Target, a Nudix hydrolase domain-containing protein from Agaricineae: MSTSPLSGLSIDDSAQRFNGPLQDLQDRYPGKRLVVGVAIIRNALAEEGSPKKKLLILQRAETEDVYPLMYEIPGGGCEPEDSSLIATVIRETAEETGLKVHRITGIFPGFEYETSKSKAIQFNFMAEVETGTDVQLNPCEHCAFAWIDVSDDLSGYPMTANMLQVVKDALAAITESSP

Starting design, a 66-residue minibinder: MSASEEARAKFRELIAKGLDYKVRELPSGTLVVKIYDPDTNRVYVFLFFPDGTVKMAYRRKRRRRD

In silico complex, binder last:
């Protein structure tokens, strides 16, 4: 586990390659936008008192031009000012949820996709956030959120096919506690 | 000034700058107006409800997944 002296951030070894200069990563994926997905995990207690992990999903605002009202994990594209893709994870989490990442605990399978404007590749990260802060959404982007676990029926949360697989993978990862 | 009055005032300010905007009507009859203000690097989203009230929000313009 690695800790930045400026932020207190801890980064699992599996994610360390994304903490290098952003341009080095960009050079490995020419012509593709680098995009992150952030599976934010928090610890909770089930009614019987056993530990239970929950995943944050957000509902896109009705005012969004693309996929209005569909659910997704937090995320977005890298910016030139981001020092690394890990910096993108931290910034997008803060901008979309108001939460502060203190641990990157792992990675899980991403995907490549195309939009009308560009080709993109999404890299997915498992992250834990500092306690004591509530989710605060920007209504321009998201209108609701839910903390879900493996017992939840996902049919109540409309998602694209790619995002549904991402959420299933994230839920499987927190259930198995796999790095 | 009420939140609705503040939203209308901001809208008029942005229109007076001559900024381009996009309009979309939701099934409810609500009009969604989006305006990018390069002076602040913000994307404003205005909601004009059928009852005459106006709400606004904004975000920093940034690269999105979509």
């Amino acid at each position: 586990m690695s800790t930045s002296p400026l932020s207190g951030l801890s980064i699992d070894d599996s994610a360390q390659r994304f903490n290098g200069p952003l341009q080095d990563l960009q050079d490995r994926y020419p012509g593709k936008r680098l995009v992150v997905g952030v599976a934010i995990i928090r610890n909770a207690l089930a009614e019987e008192g056993s530990p239970k992990k929950k995943l944050l999903i957000l509902q896109r605002a009705e005012t969004e031009d693309v996929y209005p009202l569909m659910y997704e994990i937090p995320g977005g594209g890298c910016e030139p000012e981001d020092s690394s893709l890990i910096a993108t994870v931290i910034r997008e989490t803060a901008e979309e949820t108001g939460l502060k990442v203190h641990r990157i605990t792992g990675i899980f399978p991403g995907f490549e996709y195309e939009t009308s404007k560009s080709k993109a590749i999404q890299f997915n990260f498992m992250a834990e956030v500092e306690t004591g802060t509530d989710v605060q959404l920007n209504p321009c982007e998201h209108c609701a959120f839910a903390w879900i676990d493996v017992s939840d029926d996902l049919s109540g949360y409309p998602m694209t096919a790619n995002m549904l697989q991402v959420v299933k993978d994230a839920l499987a990862a927190i259930t198995e506690s796999s790095p | 000034m009420s939140a609705s009055e503040e939203a209308r005032a901001k809208f008029r300010e942005l229109i007076a700058k001559g900024l381009d905007y996009k309009v979309r009507e939701l099934p409810s009859g609500t009009l969604v107006v989006k305006i990018y203000d390069p002076d602040t690097n913000r994307v404003y989203v205005f909601l004009f409800f059928p009852d005459g009230t106006v709400k606004m929000a904004y975000r920093r313009k940034r690269r999105r997944r979509d």

The site combined an exposed loop (target Glu62 to Tyr67), a second loop (Asn138 to Glu141), an acidic helix bearing Glu92, Glu95 and Glu96, and a pocket around Glu72. The binder's strands lay against the two loops, and its tail, Arg62 to Asp66, reached toward the helix and pocket. All structures were predicted, and each effect came from comparing computed interfaces rather than from measurement.

The first mutant put lysine in place of binder Arg24, asparagine in place of Ala57 and histidine in place of Tyr58, and was favored by the calculation. On the fourth strand, Asn57 rested against target Pro139, which alanine had only grazed, while His58 preserved a backbone hydrogen bond to target Asn138. On the first strand, Lys24 gave up arginine's bonds to target Thr63 and Asp65. Closer packing at position 57 may have outweighed that loss, but no replacement was tested alone. This became the working design.

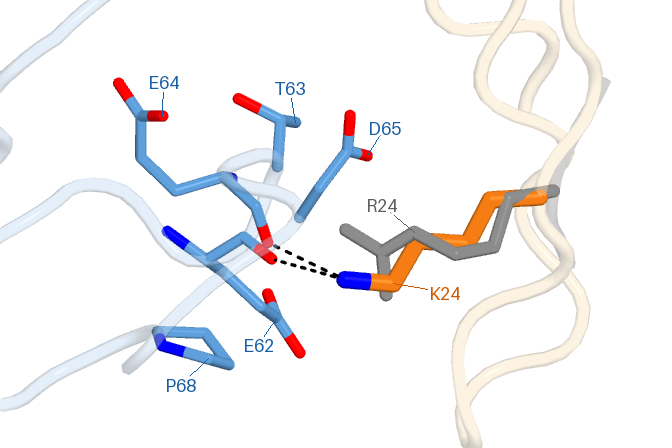
Lysine in place of Arg24 near target Glu62 to Asp65, with the old side chain gray, the new one orange and target residues blue. Throughout, dashed lines are the polar contacts of just the one model drawn; a bond that most other predictions lack is treated as absent in the text.

Next came tyrosine in place of binder Arg59, leucine in place of Arg60 and histidine in place of Arg65. Predicted affinity was far lower. The arginines had formed salt bridges with target Glu141, Glu95 and Glu72, respectively. The mutant could not be placed reliably on the target, so the loss of charge pairing was only a plausible explanation.

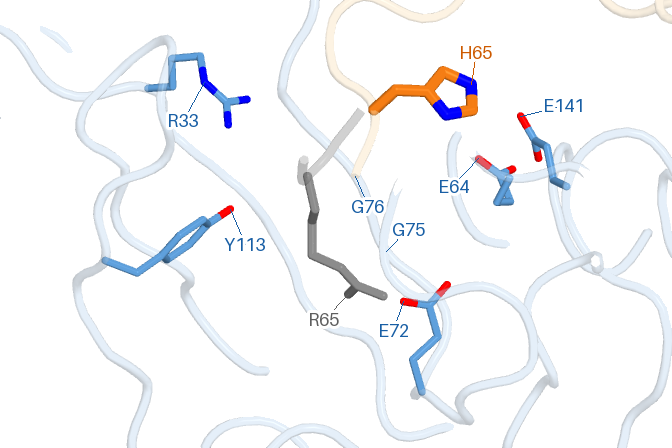
Histidine in place of Arg65, laid onto the earlier design's pose near target Glu72, Gly75 and Tyr113.

Leucine in place of Arg65, alone, was computed to be strongly unfavorable. Arginine had reached into the pocket, pairing with target Glu72 and hydrogen bonding to the backbone of Val36, Ile73 and Pro74. Leucine, whose side chain can do neither, touched target Val66 instead. The binder shifted and lost packing against target Thr63, suggesting that Arg65 anchored the whole pose.

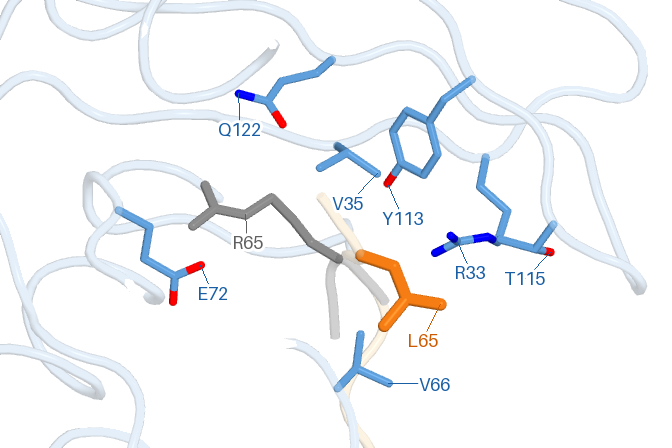
Leucine in place of Arg65, with target Val35, Val66, Glu72 and Tyr113.

A mutant with histidine in place of Leu26, glutamine in place of Arg59 and lysine in place of Arg62 was disfavored by the calculation. His26 still lay against target Glu62. Gln59 exchanged a salt bridge with target Glu141 for hydrogen bonds, and Lys62 stayed positive but no longer paired with target Glu96. Weaker pairing with the acidic surface may have been responsible.

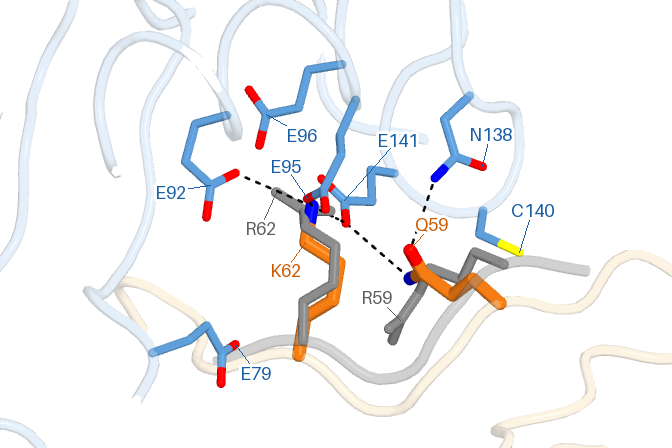
Lysine in place of Arg62 and glutamine in place of Arg59, with target Glu92, Glu95, Glu96 and Glu141.

With alanine in place of Arg64, predicted affinity was lower. This tail position kept its backbone hydrogen bond to target Arg33 but lost a salt bridge to Glu64 and contact with Glu141. The long, charged side chain apparently contributed more than it cost by sitting near the target's positive Arg60.

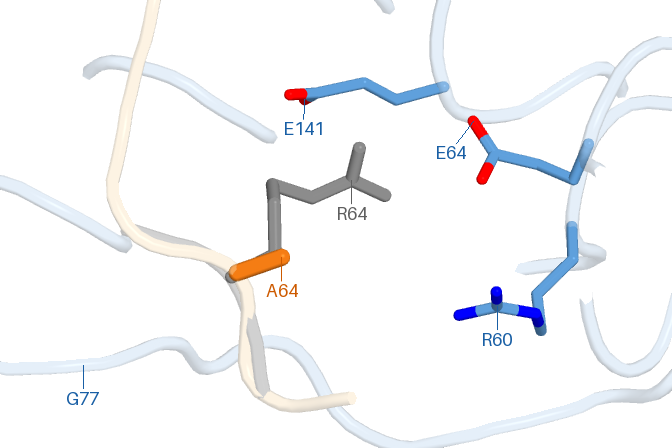
Alanine in place of Arg64, with target Arg60, Glu64 and Glu141.

Glutamine in place of Leu47, valine in place of Asn57 and tyrosine in place of His58 were together computed to be unfavorable. Gln47 still met target Thr63, Val57 touched Cys140 as well as Pro139, and Tyr58 retained the backbone bond. Binder Arg62 lost its packing against target Glu95, but these small differences did not clearly explain the result.

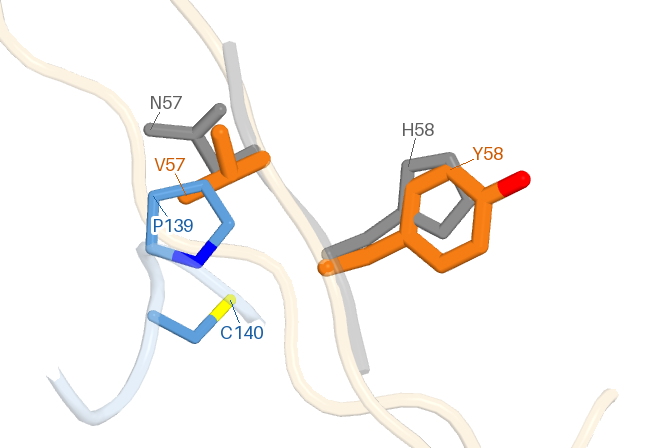
Valine in place of Asn57 and tyrosine in place of His58, beside target Pro139 and Cys140.

The next mutant carried leucine in place of Arg12, glutamine in place of Leu47 and lysine in place of Phe49. Its predicted affinity was higher. Neither position 12, in the helix, nor position 49, on the third strand, touched the target consistently before or after, and Gln47 lay against target Thr63 as leucine had. The contacts left the gain unexplained. All three replacements entered the working design.

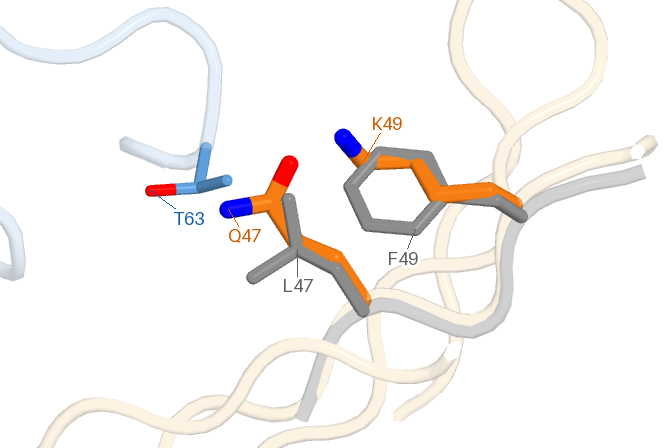
Glutamine in place of Leu47 and lysine in place of Phe49, with target Thr63.

Lysine in place of Arg62, phenylalanine in place of Arg63 and tyrosine in place of Asp66 were strongly disfavored by the calculation. Lys62 kept the salt bridges but not the packing against the acidic helix. Phe63 leaned toward target Arg33 and Val35, losing the backbone hydrogen bonds to Gly77 and Glu79. Tyr66 gave up a salt bridge to target Arg60 and reached Tyr67 and Thr115. Binder Arg64 and Arg65 also lost backbone bonds, suggesting that the combination had unseated the tail.

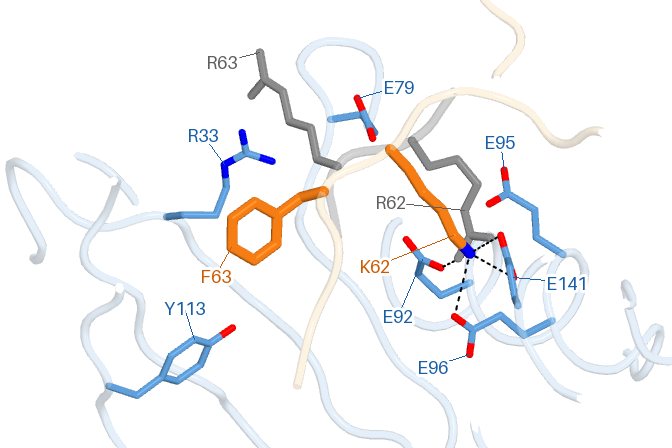
Lysine in place of Arg62 and phenylalanine in place of Arg63, with target Arg33, Glu79 and Glu95.

With isoleucine in place of Leu26, glutamate in place of Lys34 and tyrosine in place of Arg62, predicted affinity was much lower. No dependable binding arrangement emerged. Lys34, on the second strand, had paired with target Asp65, which glutamate would be expected to repel, and tyrosine removed a positive charge from among the target's glutamates. Either could have contributed.

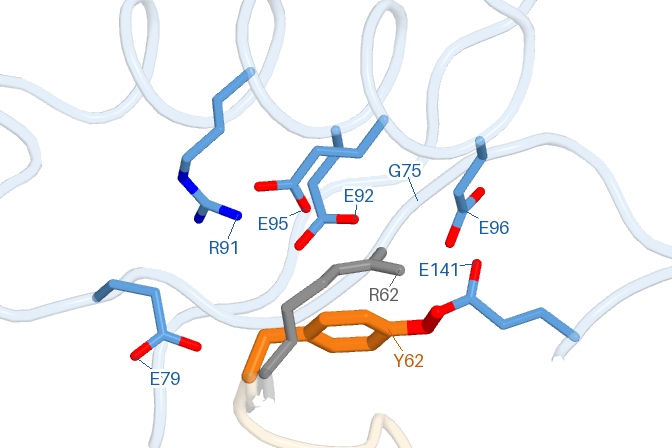
Tyrosine in place of Arg62, with target Glu92, Glu95, Glu96 and Glu141.

Another mutant combined tyrosine in place of binder Gln47, serine in place of Arg60 and isoleucine in place of Asp66, and was computed to be highly unfavorable. Tyr47 stayed against target Thr63. Ser60 hardly reached target Glu95, forfeiting salt bridges to it and to Glu79, while Ile66 traded its predecessor's salt bridge for packing against target Arg60, Tyr67 and Tyr113. Binder Lys34 also parted from target Asp65, so lost charge pairs were again a possible cause.

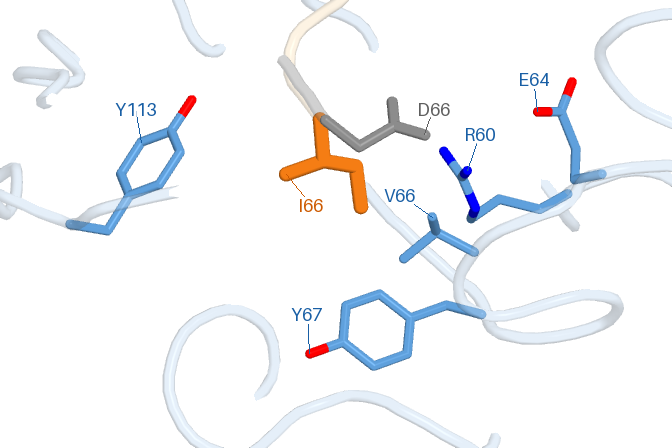
Isoleucine in place of Asp66, with target Arg60, Tyr67 and Tyr113.

Tyrosine in place of His58, alone, left predicted affinity essentially unchanged, and His58 was retained. Both residues bonded to target Asn138 through the main chain. This hinted that Val57 had been the liability in the earlier mutant that also carried Gln47 and Tyr58, although it was never isolated.

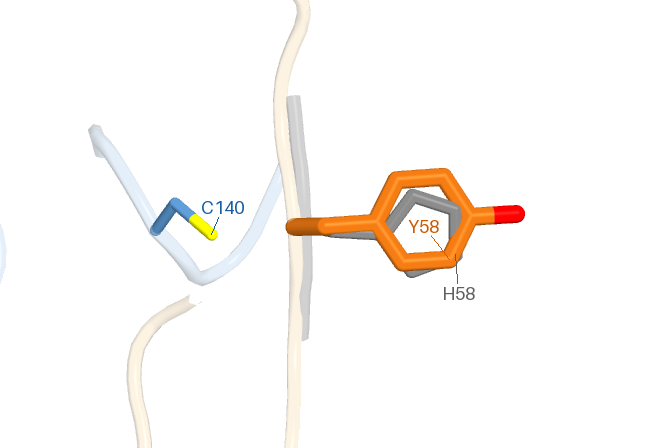
Tyrosine in place of His58, near target Cys140.

Tyrosine in place of Asp66, alone, was computed to be favorable. The terminal aspartate had paired with target Arg60 but sat close to the negative Glu64. Tyrosine removed that like-charge pairing, kept contact with target Val66 and spread against Arg60, Tyr67 and Tyr113. Binder Arg63 also gained a salt bridge to target Glu79, as binder Arg60 lost its own. An aromatic ring seemed to suit this partly aromatic patch, so the earlier setback involving Tyr66 probably arose from the accompanying replacements or their combination. Tyr66 joined the working design.

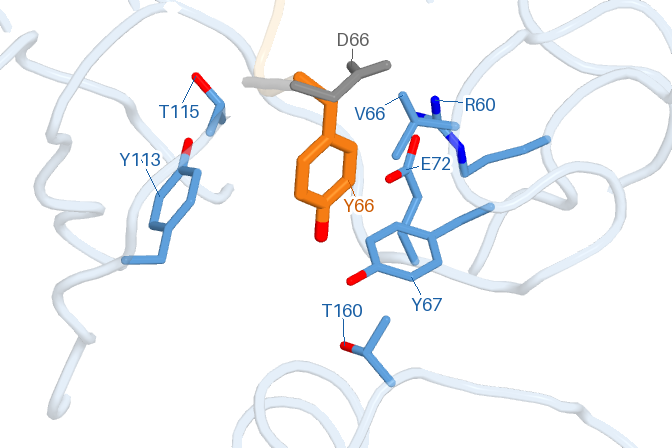
Tyrosine in place of Asp66, with target Arg60, Val66, Tyr67 and Tyr113.

Glutamine in place of Lys34, histidine in place of Arg62 and serine in place of Tyr66 gave far lower predicted affinity. Gln34 lost hold of target Thr63 and Asp65. His62 offered just a hydrogen bond to target Glu141 where arginine had bridged the glutamate cluster. Ser66 hydrogen bonded to target Arg60 but did not reach the tyrosines. Losses of both charge pairing and packing probably added up.

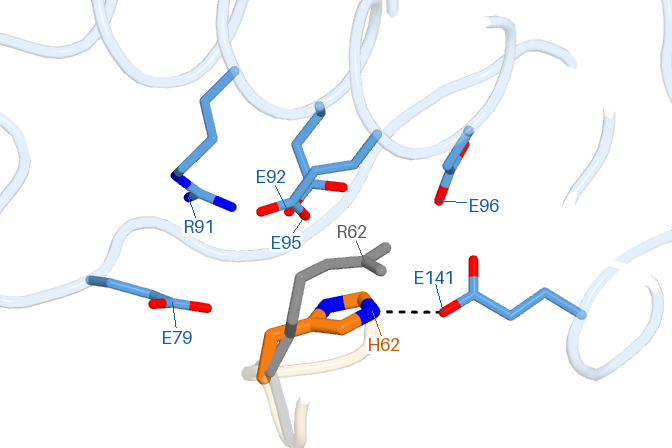
Histidine in place of Arg62, with target Glu92, Glu95, Glu96 and Glu141.

Asparagine in place of both Leu26 and Arg64, with tyrosine in place of Arg65, was heavily disfavored by the calculation. Asn26 hydrogen bonded to target Glu62 instead of resting against it, and Asn64 lost the salt bridge to target Glu64. Tyr65 filled the pocket and kept the bonds to the backbone of target Ile73 and Pro74, but could not form a salt bridge with Glu72. Binder Arg63 also loosened from target Glu79 and Pro80. Extensive packing apparently did not compensate for the missing charges.

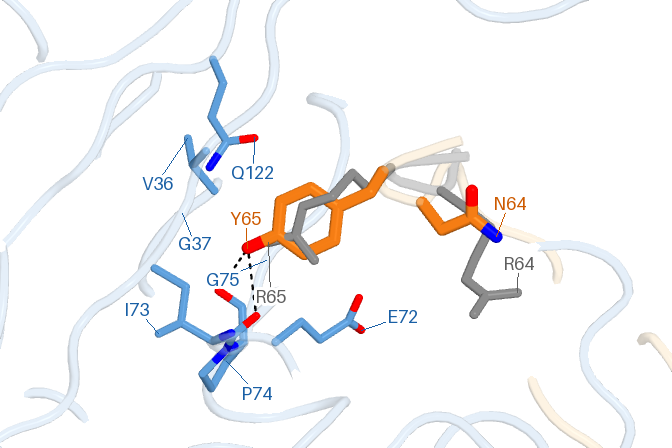
Tyrosine in place of Arg65 and asparagine in place of Arg64, with target Glu72 to Gly75 and Gln122.

Serine in place of His58 was computed to be about neutral and was not adopted. The backbone bond to target Asn138 persisted, as it had with tyrosine, suggesting that side-chain size mattered little here.

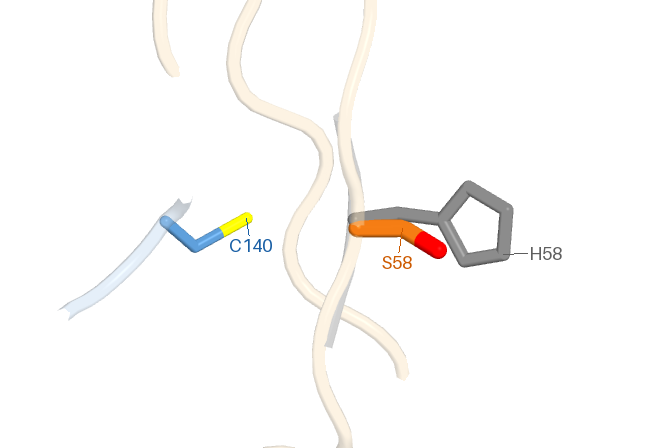
Serine in place of His58, near target Cys140.

With phenylalanine in place of Arg62, predicted affinity was lower. The ring settled against target Glu79, and the salt bridges to Glu92, Glu95, Glu96 and Glu141 disappeared. Binder Arg60 also lost its bridge to target Glu95. This single replacement supported the inference that the acidic cluster preferred a positive partner.

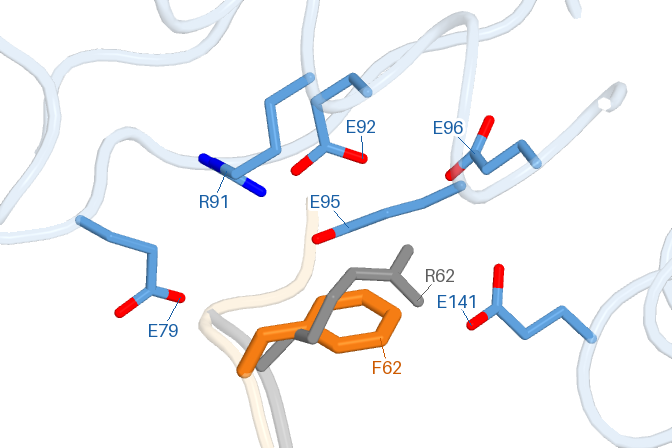
Phenylalanine in place of Arg62, with target Glu79, Glu92, Glu95, Glu96 and Glu141.

The best design overall carried Leu12, Lys24, Gln47, Lys49, Asn57, His58 and Tyr66. Its interface was modelled with confidence, and its predicted affinity was far higher than that of the starting design.

Final sequence: MSASEEARAKFLELIAKGLDYKVKELPSGTLVVKIYDPDTNRVYVFQFKPDGTVKMNHRRKRRRRY

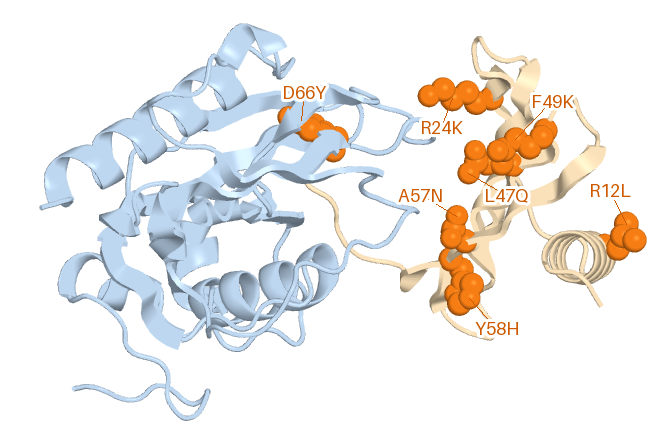
The whole final complex, with the target pale blue, the binder pale orange and side chains that differ from the start as orange spheres.

Against this target, the predictions favored an arginine-rich tail ending in an aromatic residue. Single replacements supported binder Arg65 in the pocket at target Glu72, Arg62 against the glutamate cluster, Arg64 beside target Glu64, and Tyr66 against target Tyr67 and Tyr113. Binder Lys34, Arg59, Arg60 and Arg63 supplied further salt bridges, with Arg63 also securing the tail's backbone, though these were only changed in combination. Along the strands, the favored designs packed against target Glu62, Thr63, Pro139 and Cys140, while binder position 58 bonded through its backbone and tolerated histidine, tyrosine or serine. Above all, the predictions argued against trading the tail's arginines for neutral side chains, even large ones that packed extensively, and against removing several positive charges from the interface at once.